# A nanobody against a YlxR domain-containing protein

A lone tyrosine stood out in the binding site of this YlxR domain-containing protein from Desulfovibrionaceae. It lay on a strand, in a surface that also included a proline-rich loop, an acidic helical segment and a helix bearing hydrophobic and basic side chains.

Target sequence: MNKDPVRMCVVCRQRYPKRDLERYVCPDTMLELETDGPVPDPGKTRPGRGFYICVQARCREIFPKMIKGLMKKRKGDYR

Starting nanobody: EVQLLESGGGEVQPGGSLRLSCAASGFRFFPDKYSWYRQAPGKQREWVSVIKFFGSTEYAESVKGRFTISRDNAKNTLYLQMSSLRAEDTAVYYCVRTERVYGRDDLVEIQYWGQGTLVTVKP

Predicted starting complex, target first:
Amino acid sequence: MNKDPVRMCVVCRQRYPKRDLERYVCPDTMLELETDGPVPDPGKTRPGRGFYICVQARCREIFPKMIKGLMKKRKGDYR
Amino acid sequence: EVQLLESGGGEVQPGGSLRLSCAASGFRFFPDKYSWYRQAPGKQREWVSVIKFFGSTEYAESVKGRFTISRDNAKNTLYLQMSSLRAEDTAVYYCVRTERVYGRDDLVEIQYWGQGTLVTVKP
């Protein structure tokens, strides 16, 4: 029996089977992030820093505001 | 399924104003990049304006200073405020949502188009 991988929703911090979550990956540059936003990765196979979001409406509503803050922290700390 | 429905078109005198609206529904992903395009009779479609994911905006040179793109995320509605209208602004105006999504090996861009709303500026 294969185990179902589990991931945490970045907003509500609850754990779900990976297949029940949507993954987003940050673009390579801040310009792309500000233009296009985080990029959905439905295959869940893209390398790089990703975030998982559950299907709850409130998490989907909060995530865009939250991702802007997370990216500002990363840019400030990134070397 | 993504649906975009434009409204607010009509006839105006030169120098007049109109506000177009676009109600968006059915989208699954968060990229909140919306544009307005327009097509005059017998001409190719041309880009008018874009509002990007975090709210910054850009405009075609022909409409700068006269048109303002905005959105209300709570209502999932995009707007185009048009002022100082001219005869050359006569066109069908289209709301467009652009999504970028990773496919198997590369980034795929998908555009969803509304049916359009007619703006006529009388000569």

All complexes were predicted, and each effect on binding was assessed by computation rather than experiment. Numbering is sequential along each chain, without an antibody scheme.

At the start, the binder's CDR1 lay against that tyrosine, target Tyr24. CDR2 met the acidic segment around target Glu34, and CDR3 followed the loop around target Pro40. Each design was compared with the parent sequence, meaning the best one up to that point.

## F29Y, F30L, K52G and F53Y

The design combining F29Y, F30L, K52G and F53Y ranked worse. The replaced CDR1 and CDR2 residues had packed on target Pro40, Tyr24, Thr35 and Pro38, respectively, among others. No reliable pose emerged, so the loss could not be traced to one edit.

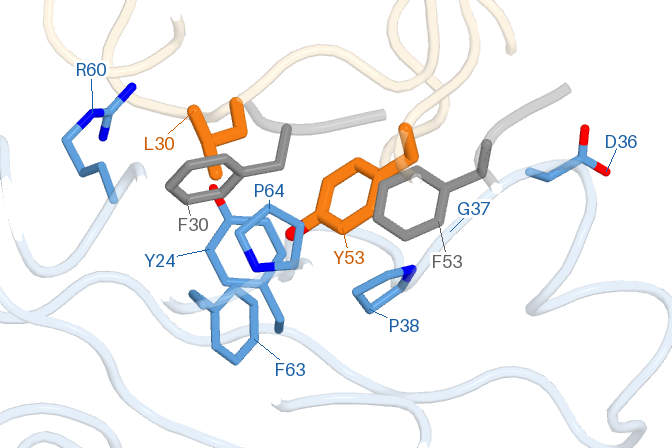
F53Y and F30L near target Tyr24, Pro38 and Phe63, with old side chains gray, new ones orange and target residues blue. Each close-up shows one of several predicted models, with close polar atoms joined by dashes; the discussion ignores those that don't recur across predictions.

## P31E and F53M

The calculation disfavored P31E with F53M. Binder Pro31 had only grazed target Asp36 and Pro38, while Phe53 had reached from those residues to target Pro64 and Ile67. A glutamate near Asp36 may have been repelled, but the new pose was uncertain.

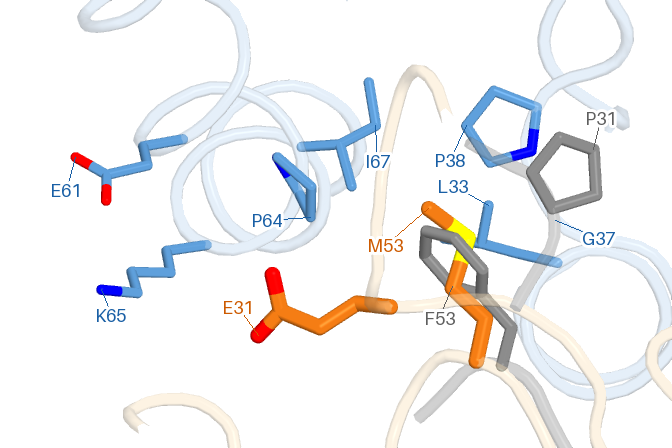
F53M and P31E near target Gly37, Pro38, Pro64 and Ile67.

## F54Q and V101I

With F54Q and V101I, the nanobody was expected to be a much weaker binder. Phe54 in CDR2 had rested on target Leu33, Glu34, Ile67 and Lys68, and Val101 in CDR3 on target Pro40 and Pro42. Polar glutamine plausibly covered the leucine and isoleucine poorly, although no dependable model confirmed this.

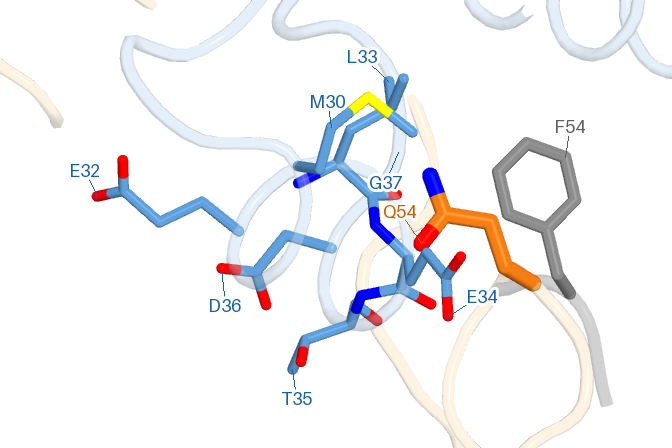
F54Q, overlaid on the parent's pose, near target Leu33, Glu34 and Thr35.

## F54E and V101L

F54E and V101L, at the same binder positions, ranked worse than the parent sequence. Glutamate offered a charge where a ring had covered target Leu33 and Ile67, and burying a charge is usually costly. The binder could not be placed confidently, and the part played by V101L stayed unknown.

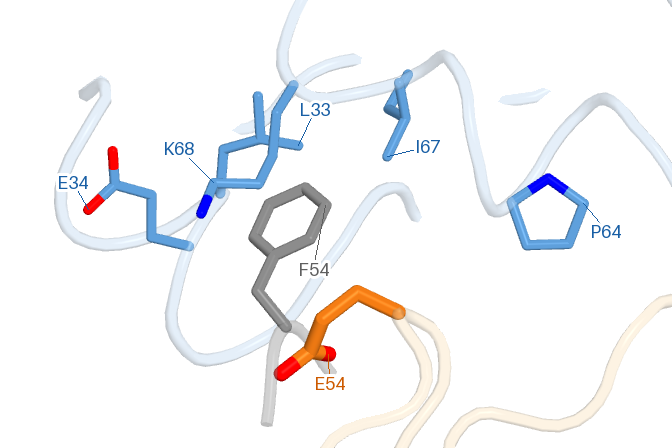
F54E near target Leu33, Glu34, Ile67 and Lys68.

## F30L

On its own, F30L was strongly favored by the calculation and was carried forward. Binder Leu30 kept the backbone hydrogen bond to target Tyr24 and the packing on Tyr24, Arg60 and Phe63, but gave up Pro64. Neighboring binder Phe29 gained contact with target Pro42, suggesting that the smaller side chain let CDR1 settle more comfortably.

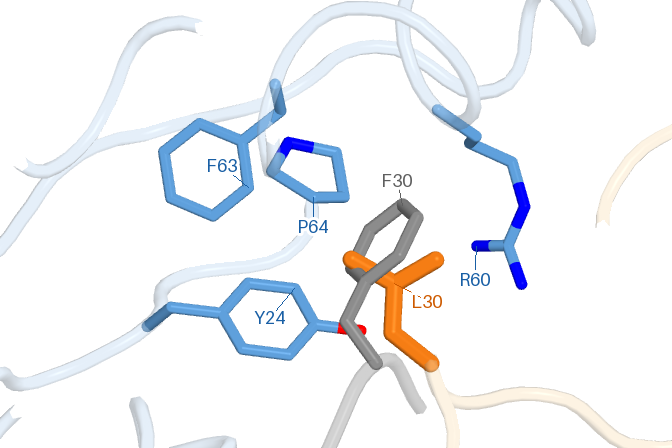
F30L beside target Tyr24, Arg60, Phe63 and Pro64.

## F29Y and P31F

The pair F29Y and P31F ranked better and joined the parent sequence. Binder Pro31 had made no persistent contact, whereas Phe31 packed on target Tyr24, Gly37, Pro38, Phe63 and Pro64. Binder Tyr29 kept only target Pro40, and binder Lys52 gained a salt bridge to target Asp36. Filling a largely nonpolar hollow with Phe31 was the likelier benefit, though the edits were not separated.

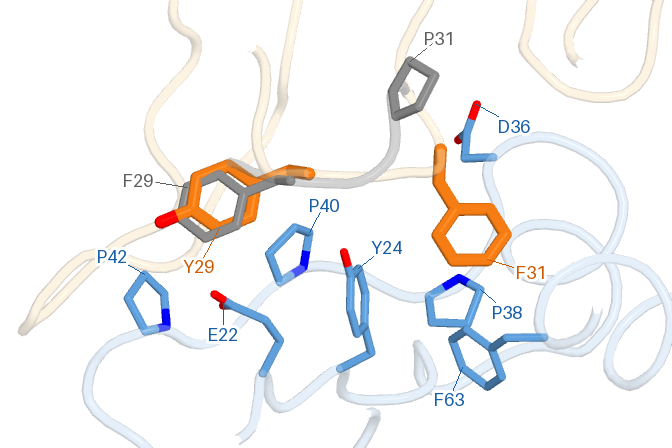
F29Y and P31F near target Tyr24, Pro38, Pro40 and Phe63.

## F53W and R100I

A weaker binder was expected from F53W with R100I. Binder Trp53 hydrogen-bonded to the target backbone at Leu33 and Glu34 and reached Ile67, Lys68 and Met71. However, target Asp36 lost its salt bridges to binder Arg100 and Lys52, as did target Glu22 to binder Arg28. The added packing may not have repaid the lost charge pairing.

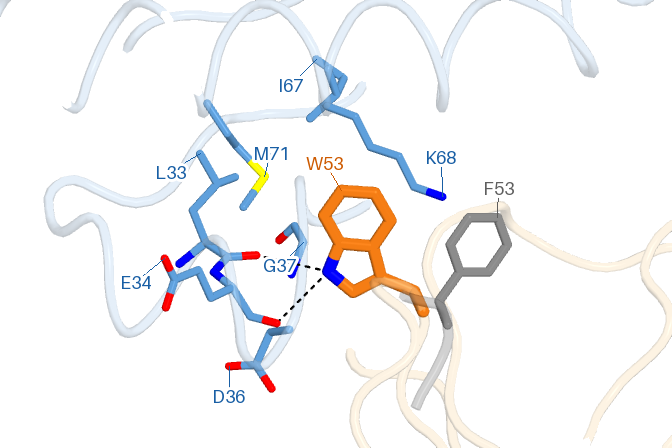
F53W among target Leu33, Glu34, Ile67 and Met71.

## Y29W, V101Q, Y102K and D105P

Together, Y29W, V101Q, Y102K and D105P were disfavored by the calculation. In CDR3, Lys102 preserved the backbone hydrogen bond with target Pro40 but traded the tyrosine's packing on target Val39, Asp41 and Arg46 for Val25. Binder Trp29 broadened its contacts, Gln101 still met target Pro42, and Pro105 made no lasting contact. Replacing a ring with a positive charge near target Arg46 was one plausible cost.

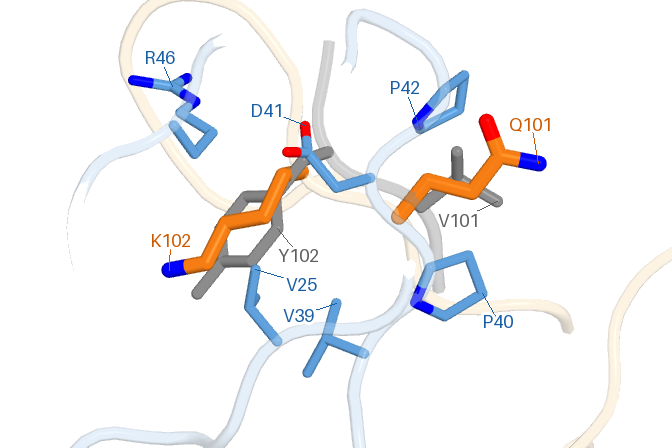
Y102K and V101Q near target Val39, Pro40, Pro42 and Arg46.

## F31V, K52S, F53Y and Y102L

The design with F31V, K52S, F53Y and Y102L ranked far worse. It removed the binder rings that had covered target Tyr24 and Val39, along with a lysine paired with target Asp36. Any of these losses could have mattered, and the model was too uncertain to distinguish them.

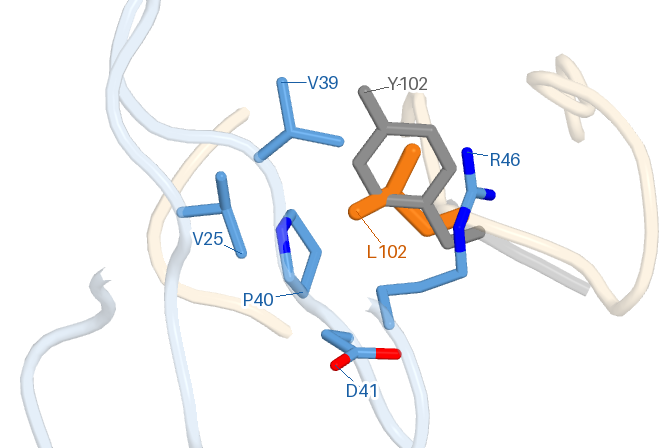
Y102L near target Val25, Val39, Asp41 and Arg46.

## K33R

K33R left the ranking essentially unchanged and was not retained. In CDR1, Arg33 formed a salt bridge with target Asp36 where lysine had lacked a steady partner, and binder Phe54 gained a backbone hydrogen bond with target Thr35. The contacts did not explain why no advantage followed.

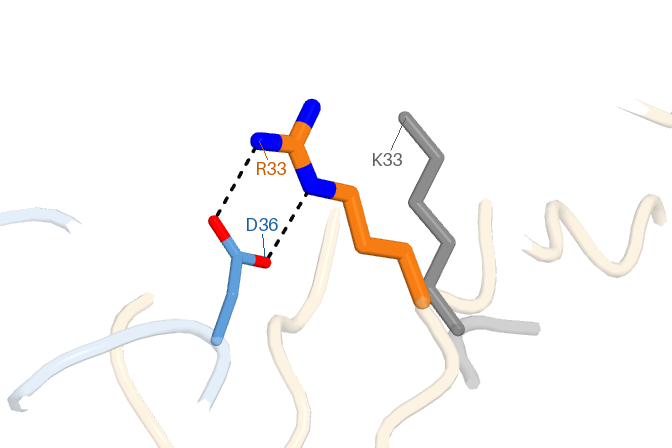
K33R beside target Asp36.

## L30Q, F31V, R100F and D105Y

The calculation strongly disfavored L30Q, F31V, R100F and D105Y as a set. The pose shifted, and binder Val31 held only target Tyr24 from the hollow that phenylalanine had filled. Binder Gln30 kept its backbone hydrogen bond, Phe100 moved onto target Glu34 and Thr35, and Tyr105 found no steady partner. Reduced packing and the loss of the salt bridges to target Asp36 probably both contributed.

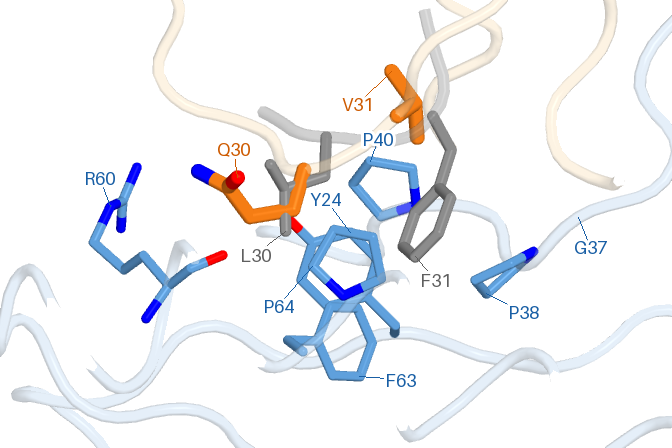
F31V and L30Q near target Tyr24, Pro38, Arg60 and Phe63.

## F27L, R28N, R104P and D106S

With F27L, R28N, R104P and D106S, the design ranked about level with the parent sequence, which stayed in place. Binder Asn28 lost the salt bridge to target Glu22 but kept the backbone hydrogen bond to target Arg60. The other edited positions had little or no contact to lose, and the bridge appeared dispensable in this setting.

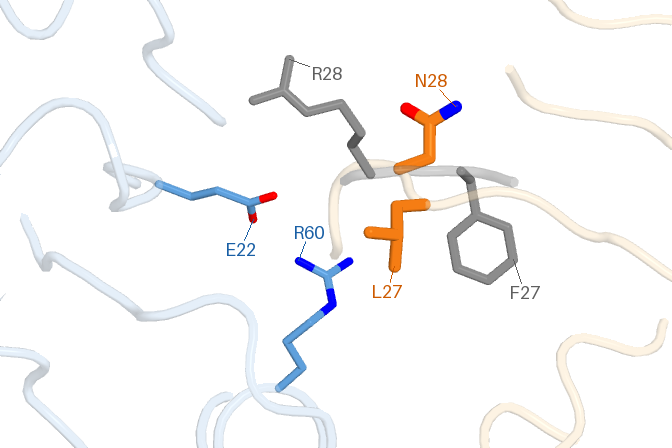
R28N and F27L near target Glu22 and Arg60.

## D32G, K33R, F53T and R104D

The design carrying D32G, K33R, F53T and R104D was expected to be a stronger binder and became the parent sequence. Binder Phe53 had packed only on target Pro64, whereas Thr53 hydrogen-bonded to the target backbone at Thr35 and Asp36. Binder Arg33 replaced Lys52 as a partner of Asp36, and binder Phe54 gained a backbone hydrogen bond with target Glu34. Binder Gly32 and Asp104 made little or no contact. A small hydroxyl-bearing residue seemed to suit this accessible backbone, though the gain belonged to the whole set.

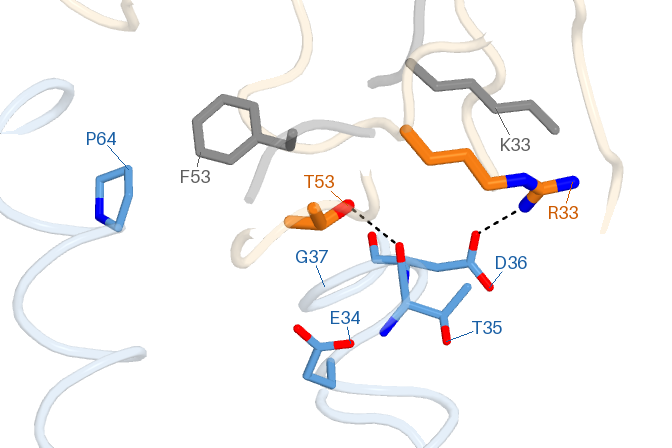
F53T and K33R near target Glu34, Thr35, Asp36 and Gly37.

## Y29M and K52N

Y29M with K52N ranked far worse. Binder Asn52 still packed on target Thr35, but Met29 lost the tyrosine's contact with target Pro40. The links from binder Arg28 to target Glu22 and from the binder's Leu30 backbone to target Tyr24 also disappeared, hinting that the ring at position 29 had helped to position CDR1.

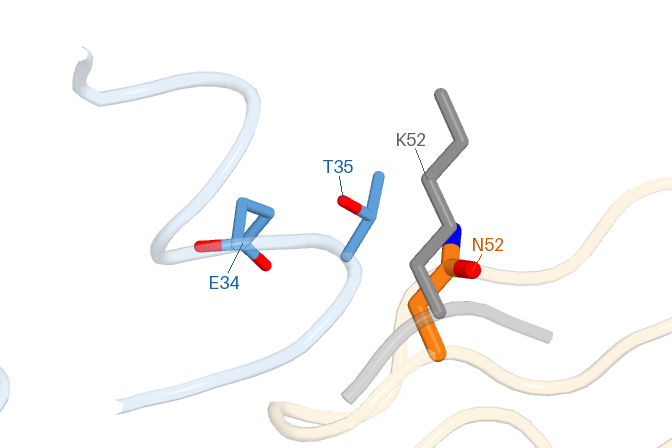
K52N beside target Glu34 and Thr35.

## T53F

The reversal T53F was disfavored by the calculation. Binder Phe53 packed more widely, reaching target Pro38, Ile67 and Lys68, but lacked threonine's side-chain hydrogen bonds. Binder Phe54 lost those same Pro38 and Ile67 contacts, and binder Ser56 lost its hydrogen bond to target Glu34. The adjacent rings apparently competed for one surface.

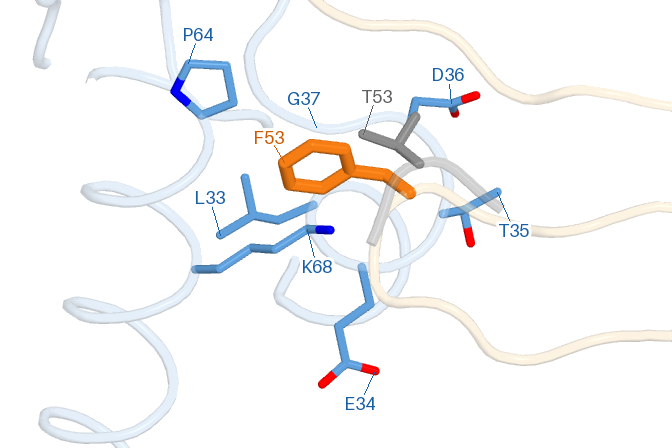
T53F near target Glu34, Thr35, Asp36 and Lys68.

## F31W

F31W was expected to give a much weaker binder. Binder Trp31 kept the phenylalanine's contacts and added target Ile67, while binder Arg28 lost its salt bridge to target Glu22. That bridge had been lost earlier without evident cost, so the contacts explained the drop poorly. The larger ring may have strained the fit.

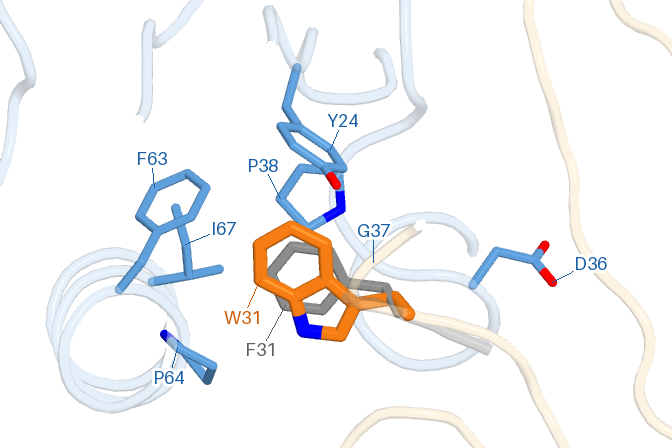
F31W among target Tyr24, Pro38, Phe63, Pro64 and Ile67.

## K52G and T53F

Combining K52G with T53F gave a design that ranked worse. Binder Gly52 merely brushed target Thr35, where lysine had packed, and Phe53 exchanged threonine's side-chain hydrogen bonds for packing on target Pro64. As with T53F alone, binder Phe54 lost target Pro38 and binder Ser56 lost target Glu34, so the glycine's own effect remained unclear.

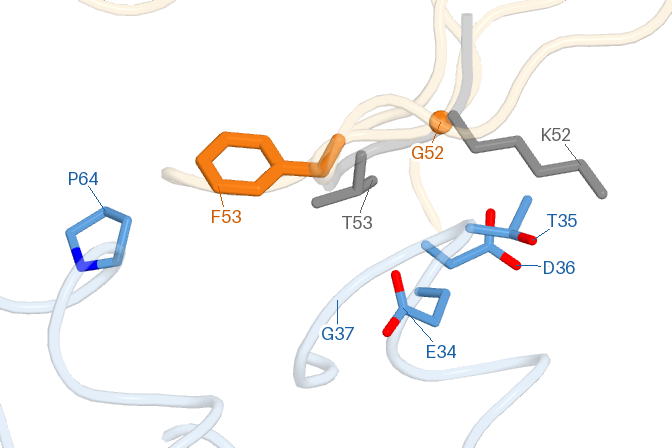
T53F and K52G near target Glu34, Thr35, Asp36 and Pro64.

## The resulting nanobody

The best design carried F29Y, F30L, P31F, D32G, K33R, F53T and R104D. It ranked far better than the start, and its interface was predicted with confidence.

Final sequence: EVQLLESGGGEVQPGGSLRLSCAASGFRYLFGRYSWYRQAPGKQREWVSVIKTFGSTEYAESVKGRFTISRDNAKNTLYLQMSSLRAEDTAVYYCVRTERVYGDDDLVEIQYWGQGTLVTVKP

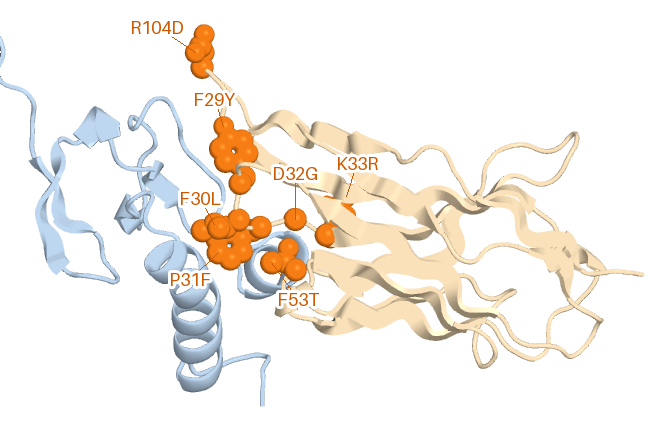
The whole final complex, with the target pale blue, the binder pale orange and side chains that differ from the start as orange spheres.

## What this target wants from a binder

In CDR1, the predictions favored leucine at 30 and phenylalanine at 31 against target Tyr24 and Phe63, alongside tyrosine at 29 on target Pro40. In CDR2, they favored threonine at 53 to bond with the target backbone, leaving binder Phe54 to cover target Leu33, Ile67 and Met71. The preferred design also paired binder Arg33 and Arg100 with target Asp36, although K33R alone was neutral, and laid binder Val101 and Tyr102 along the proline-rich loop.

The clearest residues to avoid were tryptophan at binder position 31 and phenylalanine at 30 or, in the final setting, 53. Polar residues at 54 and removal of binder Arg100 or Tyr102 were also disfavored, though only tested in combinations. Overall, the predictions favored side chains sized to their sites over those that simply touched more of the target.